Target, an ArsR-family transcriptional regulator from Actinomycetota: MTRPLYQLKAEFFKTLGHPVRIRVLELLSEREHAVSELVAEIKIEPANLSQHLAVLRRAGLVTTRKDGSAVHYSVTSQQVSELLAVARSILSGVLFGQIELLQDLRSS

Starting binder, a nanobody (VHH) of 116 residues: QLQLVESGGGLVQAGGSMRLSCAASGSISGYWTGWHRQAPGKQRELVAAIMDKYTIYDDSVKGRFTISRDNTKNTVYLQMNSLKVEDTAVYYCARLDVDDDITIYWGQGTQVTVSS

Structure prediction before any mutation:
């Protein structure tokens, strides 16, 4: 049986649809990270992070490189970075246009 | 600390035109920058914004106002044509920063008064 592409797209977005997984992909879009660096940046239990990394790796969104005993993660495609940039653009435009949301932000 | 300086406001007759400028002390590339306006007794509302090639306009100004930018001067421009009395407000330049924390930088505002 053939699955329609929109169903596969929905599953793909569900894979991305977690704050920890989004933050991992954001960090890895800048550069590769060791697991210890991801733990420090996200401030999350290592076992919880490991679950999210497994989900991302199983989905083909991240890959690993061993450096001695350390494991480094990176994104598999620059298209992941481009998708996150588009999402940022859309969301920031929505925020810019909604004055009540801006009134909750601090001026600097 | 990012600073925004508006200029170009003033008094204009209905049907007239006016151009606002907003000079930023830092880069505007990759950030939404634009104007909100606030008439007396009303809430501040979006007018227009630009980020790179993307633009947003409030429906009340579409076709009359045009936003543009010069990234080399870190400046955003609002060309306002066919001005109406209802456009009378203080116009505030803003830049939204979503890098780490969500931060909005506001200018001090420039008065636009459209006389009938």
């Amino acid at each position: 049986m053939t699955r329609p592409l929109y169903q596969l797209k929905a599953e793909f977005f569900k894979t991305l649809g977690h704050p920890v997984r989004i933050r991992v992909l954001e960090l890895l879009s800048e550069r590769e990270h060791a697991v210890s660096e991801l733990v420090a940046e996200i401030k999350i239990e290592p076992a919880n992070l490991s679950q999210h990394l497994a989900v991302l790796r199983r989905a083909g969104l991240v890959t690993t490189r061993k450096d001695g005993s350390a494991v480094h993660y990176s994104v598999t495609s620059q298209q992941v970075s481009e998708l996150l940039a588009v999402a940022r653009s859309i969301l920031s435009g929505v925020l810019f246009g909604q004055i009540e949301l801006l009134q909750d932000l601090r001026s600097s | 600390q990012l600073q925004l300086v508006e200029s170009g406001g003033g008094l204009v007759q209905a049907g007239g035109s006016m151009r606002l400028s907003c000079a930023a002390s830092g880069s505007i590339s990759g950030y939404w920058t634009g104007w909100h306006r606030q008439a007396p007794g009303k809430q501040r509302e979006l007018v227009a914004a630009i980020m790179d090639k993307y633009t947003i306009y409030d429906d009340s100004v579409k076709g009359r106002f045009t936003i543009s930018r010069d990234n080399t001067k870190n400046t955003v421009y609002l060309q306002m044509n066919s001005l109406k009395v209802e456009d009378t407000a203080v116009y505030y330049c803003a830049r939204l920063d979503v890098d780490d924390d969500i931060t909005i930088y506001w200018g001090q505002g420039t008065q636009v008064t459209v006389s009938s």

The site was a helical stretch of the target running from Val86 to Arg106. Target Phe96 lay near its middle, with Arg88, Ser89, Ser92 and Gly93 to one side and Ile99, Leu102 and Leu105 to the other. The starting nanobody met it with all three CDRs and several framework residues, surrounding the phenylalanine with Trp32, His36, Leu46, Ala49, Ala94 and Leu96. Residues were numbered sequentially along each chain, without an antibody numbering scheme. All structures and effects reported here were predicted by a structural model and, although plausible, were not verified by experiment. Each design was made from, and compared with, the best one up to that point, termed the reference.

M51V in CDR2 together with L96G in CDR3 was predicted to weaken binding greatly. In the starting design, binder Met51 had rested against target Ser89, and binder Leu96 against target Ser92, Leu95 and Phe96. The variant could not be placed reliably on the target, so its contacts were unknown. Removing a leucine side chain from the hydrophobic centre was a plausible cause, but its effect could not be separated from that of M51V. Neither edit was kept.

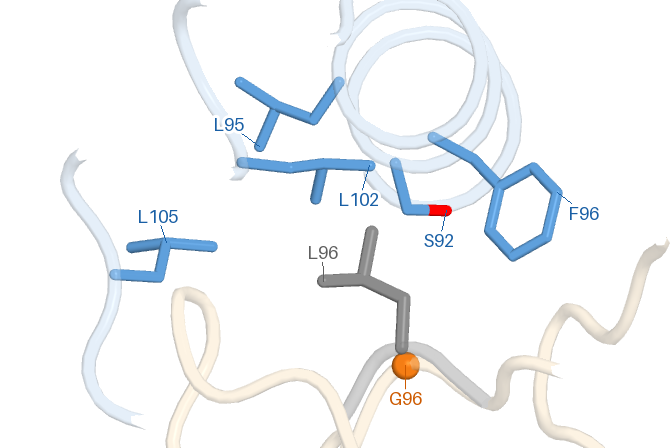
L96G laid onto the earlier design's pose, with the old side chain in gray, the new residue in orange, and target Ser92, Leu95, Phe96, Leu102 and Leu105 in blue. The close-ups each come from a single predicted structure, whose polar contacts are dashed; only those that persist from model to model count as bonds in the text.

G30N in CDR1 left predicted binding about the same. The glycine had only grazed target Arg88, and the asparagine did likewise. The added amide apparently found no partner at this edge of the site, and the starting design remained the reference.

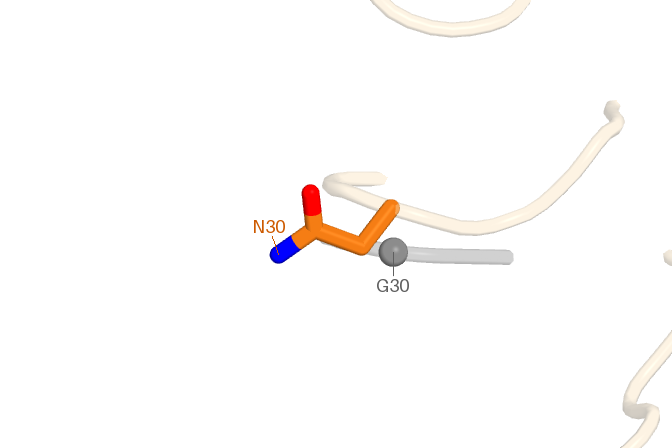
G30N, with no target residue near enough to be drawn.

Combining Y31G in CDR1 with I102P in CDR3 produced neither a clear predicted gain nor a loss. Binder Tyr31 had been marginally in touch with target Arg88, and the glycine made no lasting contact. Proline gave up the packing of binder Ile102 against target Leu95 and Leu105 but formed a backbone hydrogen bond to target Arg106. Elsewhere, the salt bridge from binder Asp99 to target Arg88 disappeared. These changes may have offset one another, and the pair was not carried forward.

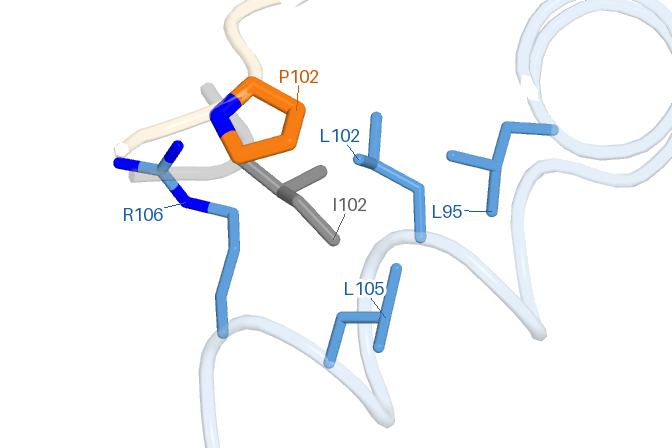
I102P beside target Leu95, Leu102, Leu105 and Arg106.

I102L alone was predicted to strengthen binding. Where the isoleucine had lain against target Leu95 and Leu105, the leucine lay against target Leu102, Leu105 and Arg106, and its backbone formed a hydrogen bond to that arginine. Leucine has the same size as isoleucine but branches one carbon farther from the backbone, which may have let CDR3 settle more closely onto this leucine-rich patch. This design became the reference.

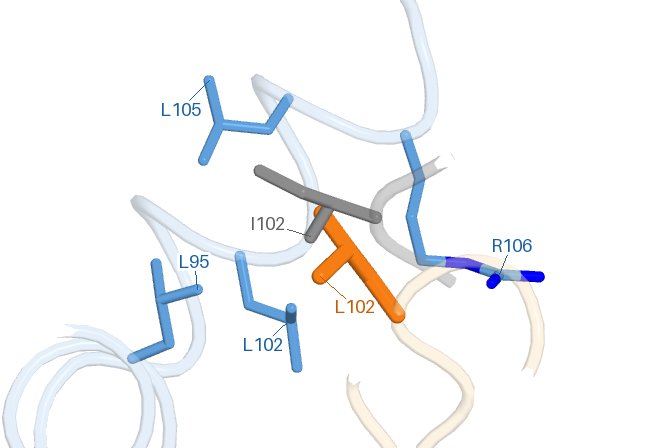
I102L beside target Leu95, Leu102, Leu105 and Arg106.

The design carrying the adjacent CDR3 edits L102M and T103D was a poorer predicted binder. Methionine only brushed target Leu95, Leu102 and Arg106, losing both the close packing and the backbone hydrogen bond of the leucine. Binder Asp103 formed a salt bridge with target Arg106, which the threonine had scarcely reached. A charge pair at the rim seemingly could not make up for a looser fit next to it, although neither edit was tested alone. Both were discarded.

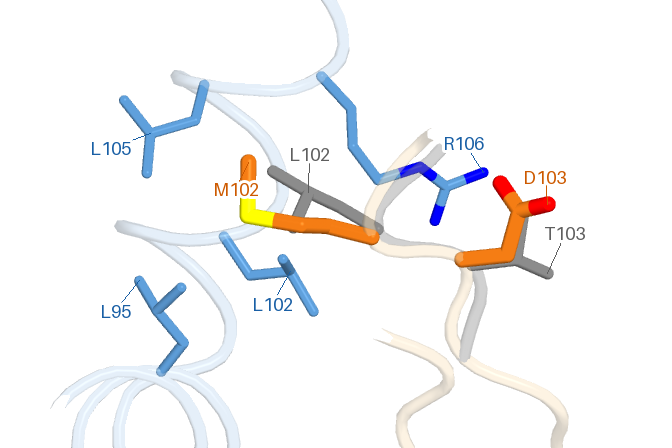
L102M and T103D with target Leu95, Leu102, Leu105 and Arg106.

D99R, also in CDR3, gave a predicted loss and was not kept. The aspartate had formed a salt bridge with target Arg88, whereas the arginine put a second positive charge close to it. Because the same bridge had vanished without net cost in the design with Y31G and I102P, repulsion may have mattered beyond the simple loss of the pairing.

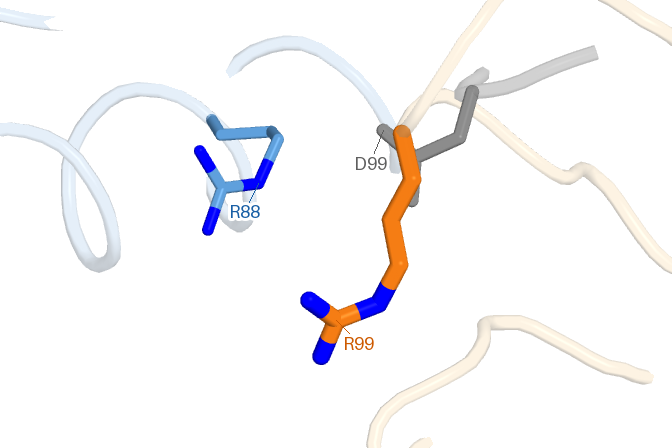
D99R next to target Arg88.

W32K in CDR1 with I56Y in CDR2 made a far poorer predicted binder. Binder Trp32 had hydrogen-bonded to target Ser92 and the backbone of Ser89 while lying across Ser92, Gly93 and Phe96, and binder Ile56 had also covered target Gly93. No dependable bound arrangement emerged for the variant. A glycine leaves a shallow spot on a helix that suits a flat indole ring, and a flexible, charged lysine was probably a poor substitute there. Crowding by the tyrosine could also have contributed. The reference was unchanged.

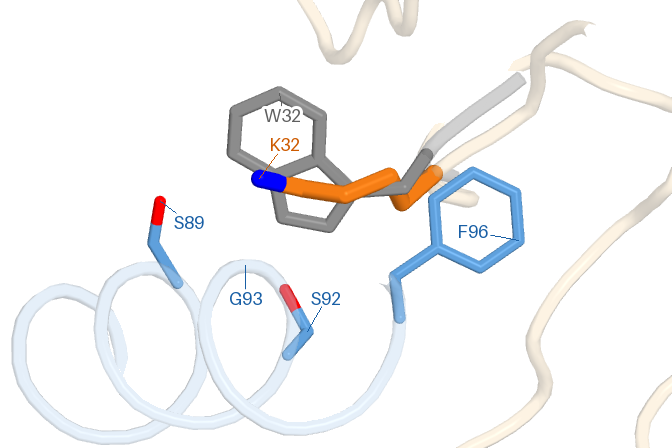
W32K with target Ser89, Ser92, Gly93 and Phe96.

I104M in CDR3 brought a predicted gain. The isoleucine had packed against target Leu102, and the methionine kept that contact while also reaching target Phe96. Binder Arg44 in the framework regained the contact with target Ile99 seen in the starting design. The longer, unbranched side chain probably filled space beside the phenylalanine that isoleucine could not reach. The reference now carried I102L and I104M.

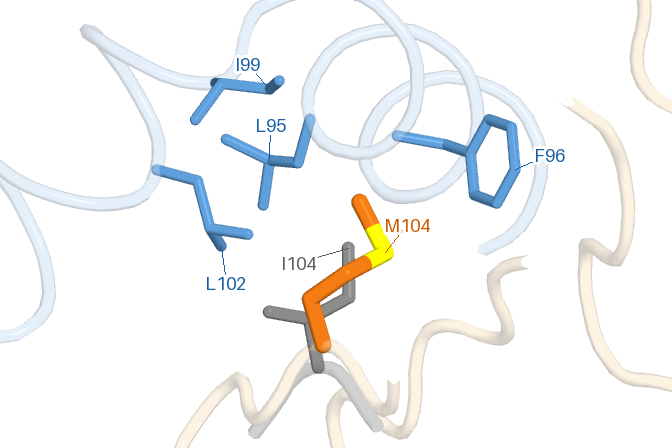
I104M among target Leu95, Phe96, Ile99 and Leu102.

I56E in CDR2 had no appreciable effect on predicted binding and was not adopted. The isoleucine's contact with target Gly93 was lost, the glutamate found no steady partner, and binder Trp32 no longer hydrogen-bonded to target Ser92. Neither interaction therefore appeared essential, and the new charge could presumably remain in solvent.

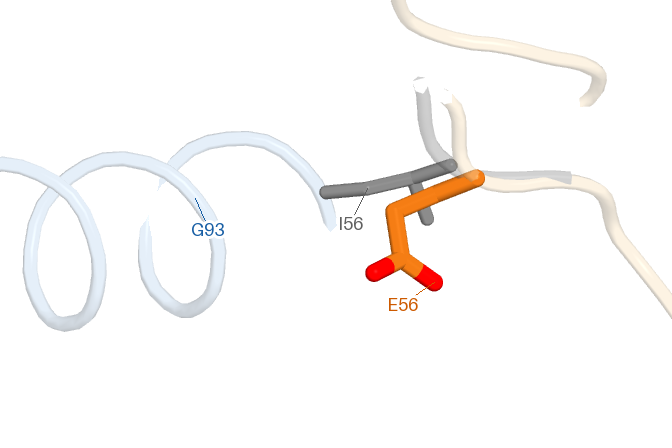
I56E near target Gly93.

With I56T at the same position, predicted binding was again level with the reference. The smaller threonine did not stay in contact with target Gly93, and the bond from binder Trp32 to target Ser92 was once more absent. The agreement between a charged and a neutral replacement suggested that the isoleucine contributed little. It nevertheless stayed in the reference.

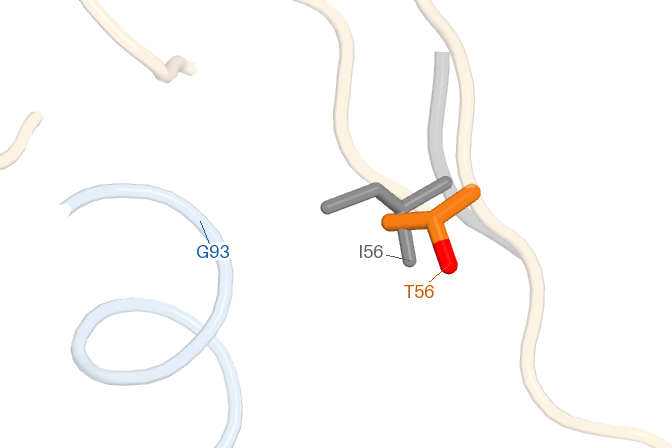
I56T near target Gly93.

The CDR3 pair D101Y and T103E yielded a comparable predicted binder. Binder Asp101 had made a backbone hydrogen bond to target Arg106, whereas the tyrosine had no persistent contact. Glutamate replaced the hydrogen bond from binder Thr103 to the same arginine with a salt bridge, and binder Leu102 picked up a contact with target Leu95. Exchanging one set of polar interactions for another around this arginine appeared to be an even trade, and the edits were not retained.

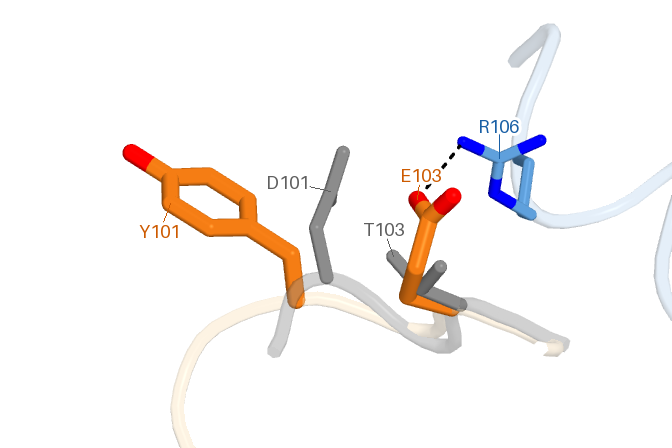
D101Y and T103E around target Arg106.

T103S on its own made little difference to predicted binding. The threonine's hydrogen bond to target Arg106 gave way to a glancing contact from the serine. Hydrogen bonds at an interface rim compete with water, which may explain why this one was dispensable. The reference kept its threonine.

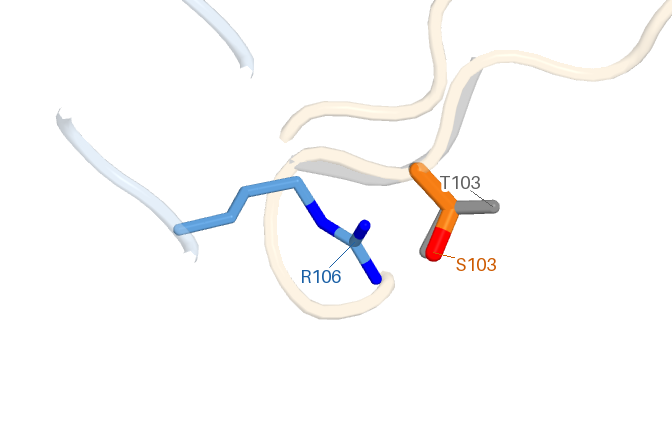
T103S next to target Arg106.

A49Y in CDR2 caused a large predicted loss and was rejected. The alanine's methyl group had sat directly against target Phe96, and with tyrosine in its place the model found no convincing way to seat the binder. Most likely the small residue had left room for the target's ring, and a second aromatic ring competed for that space.

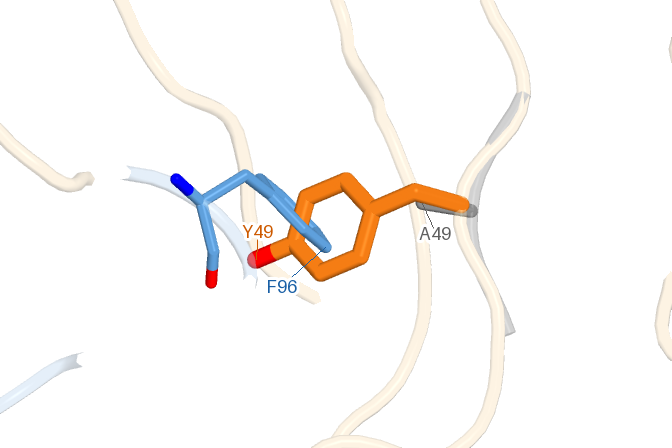
A49Y laid onto the earlier design's pose, with target Phe96.

The design with M51D in CDR2 was a better predicted binder. In the reference, binder Met51 was only lightly in contact with target Ser89, whereas the aspartate formed a hydrogen bond to it. A short carboxylate is a good acceptor for a serine hydroxyl and probably suited this polar part of the site better than a long nonpolar chain. The gain came despite loss of the hydrogen bond between binder Trp32 and target Ser92. M51D joined I102L and I104M in the reference.

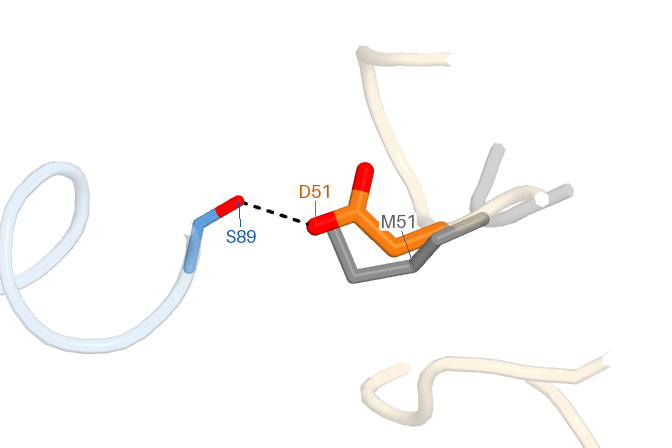
M51D next to target Ser89.

I56L in CDR2 combined with R95K in CDR3 was predicted to strengthen binding, and both edits entered the reference. The contacts of the edited residues did not explain the result: leucine covered target Gly93 as isoleucine had, and lysine skimmed target Phe96 as arginine had. Elsewhere, binder Gly30 gained a backbone hydrogen bond to target Arg88, and binder Leu102 came to rest against target Leu95. A small adjustment in how the loops sat was possible, but neither edit could be credited individually.

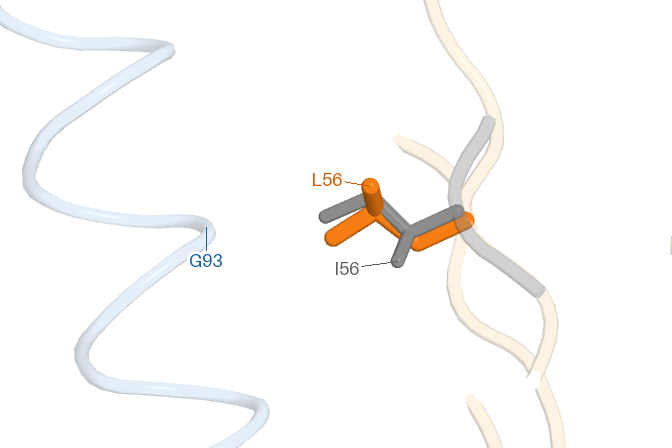
I56L near target Gly93.

K95F in CDR3 was neutral for predicted binding and was not taken up. Phenylalanine, like lysine, stayed at the fringe of target Phe96. Tolerance of so different a side chain suggested that the lysine had no specific role at the interface, though it did not reveal whether removing the original arginine had helped.

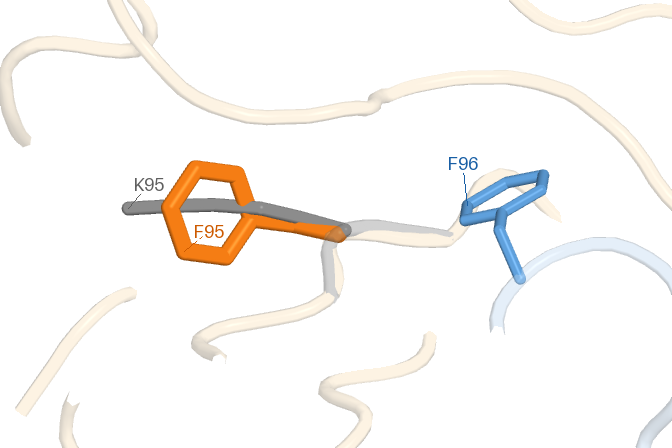
K95F near target Phe96.

G34D in CDR1 was predicted to weaken binding severely. The glycine had been just within reach of target Phe96, and the variant gave no trustworthy complex. Aspartate would have introduced both bulk and a charge beside the nonpolar ring, either of which could have been disruptive. A residue with little contact could thus still matter, perhaps for the space it left open. Glycine was retained.

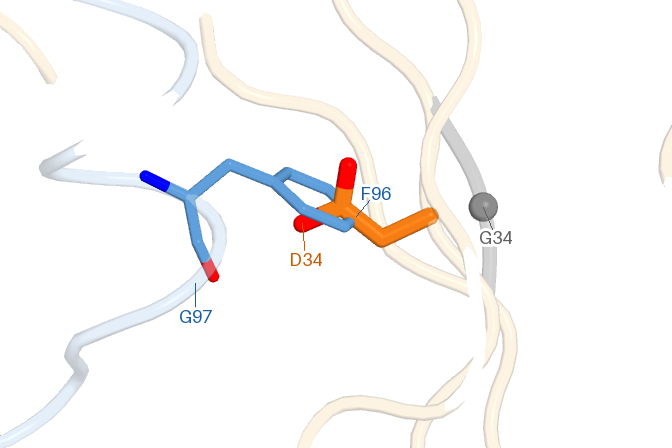
G34D laid onto the earlier design's pose, with target Phe96 and Gly97.

A94M with L96K, both in CDR3, resulted in a large predicted loss. Binder Ala94 had abutted target Phe96, while binder Leu96 had spanned target Ser92, Leu95, Phe96 and Leu102. The variant's placement was too uncertain for new contacts to be assigned. Methionine may have crowded the phenylalanine, and lysine may have brought a charge into a hydrophobic cluster, but their shares could not be distinguished. Both edits were dropped.

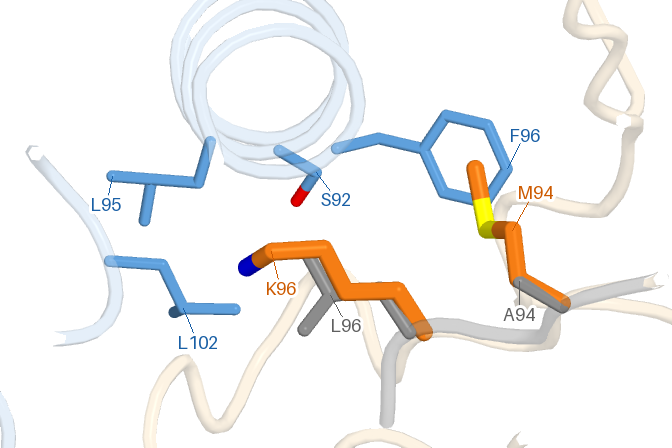
A94M and L96K laid onto the earlier design's pose, with target Ser92, Leu95, Phe96 and Leu102.

A49V in CDR2 gave a much poorer predicted binder and was not kept. Alanine had fitted against target Phe96, but with valine, as with tyrosine, the binder could not be positioned with confidence. Valine is nonpolar and only modestly larger than alanine, so the two results together pointed to a tight limit on size at this position.

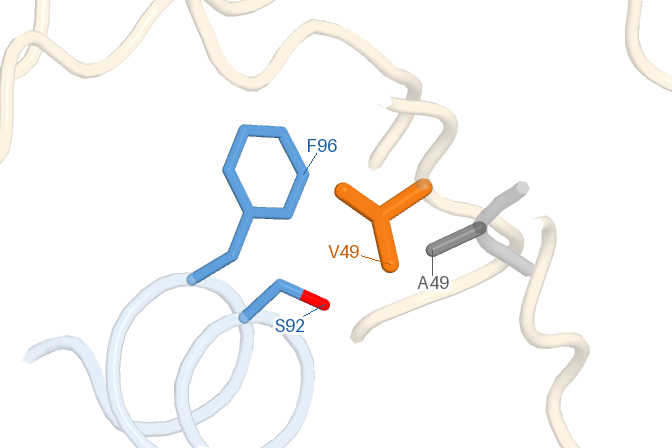
A49V with target Ser92 and Phe96.

The best design overall carried M51D, I56L, R95K, I102L and I104M. It was a far better predicted binder than the starting design, and its interface was modelled with confidence.

Final sequence: QLQLVESGGGLVQAGGSMRLSCAASGSISGYWTGWHRQAPGKQRELVAAIDDKYTLYDDSVKGRFTISRDNTKNTVYLQMNSLKVEDTAVYYCAKLDVDDDLTMYWGQGTQVTVSS

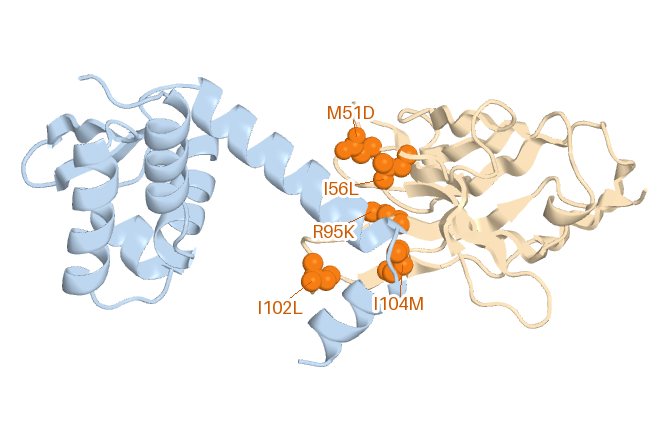
The whole final complex, with the target in pale blue, the binder in pale orange and the side chains that differ from the start as orange spheres.

Taken together, the predictions favored a binder that enclosed target Phe96 in a nonpolar pocket while leaving it enough room. On the binder, this meant small residues at Gly34 and Ala49, and probably Ala94, with larger side chains at Trp32, Leu96 and Met104 around the ring. The evidence for Trp32, Ala94 and Leu96 came only from paired edits. Framework His36, Arg44, Leu46 and Trp106 completed the contact with target Phe96, Gly97 and Ile99, but were never varied.

Away from the centre, the predictions favored leucine at binder position 102 against the target's leucine patch, a hydrogen-bond acceptor such as Asp51 opposite target Ser89, and aspartate over arginine at position 99 opposite target Arg88. Binder Leu56 and Lys95 were favored as a pair, although each position tolerated other residues, as did positions 30 and 103. Designs that added a salt bridge to target Arg106 showed no predicted gain. The changes to avoid, on these predictions, were extra bulk at binder position 49, bulk or charge at position 34, a positive charge facing target Arg88, and probably any loss of the large hydrophobic side chains at positions 32 and 96.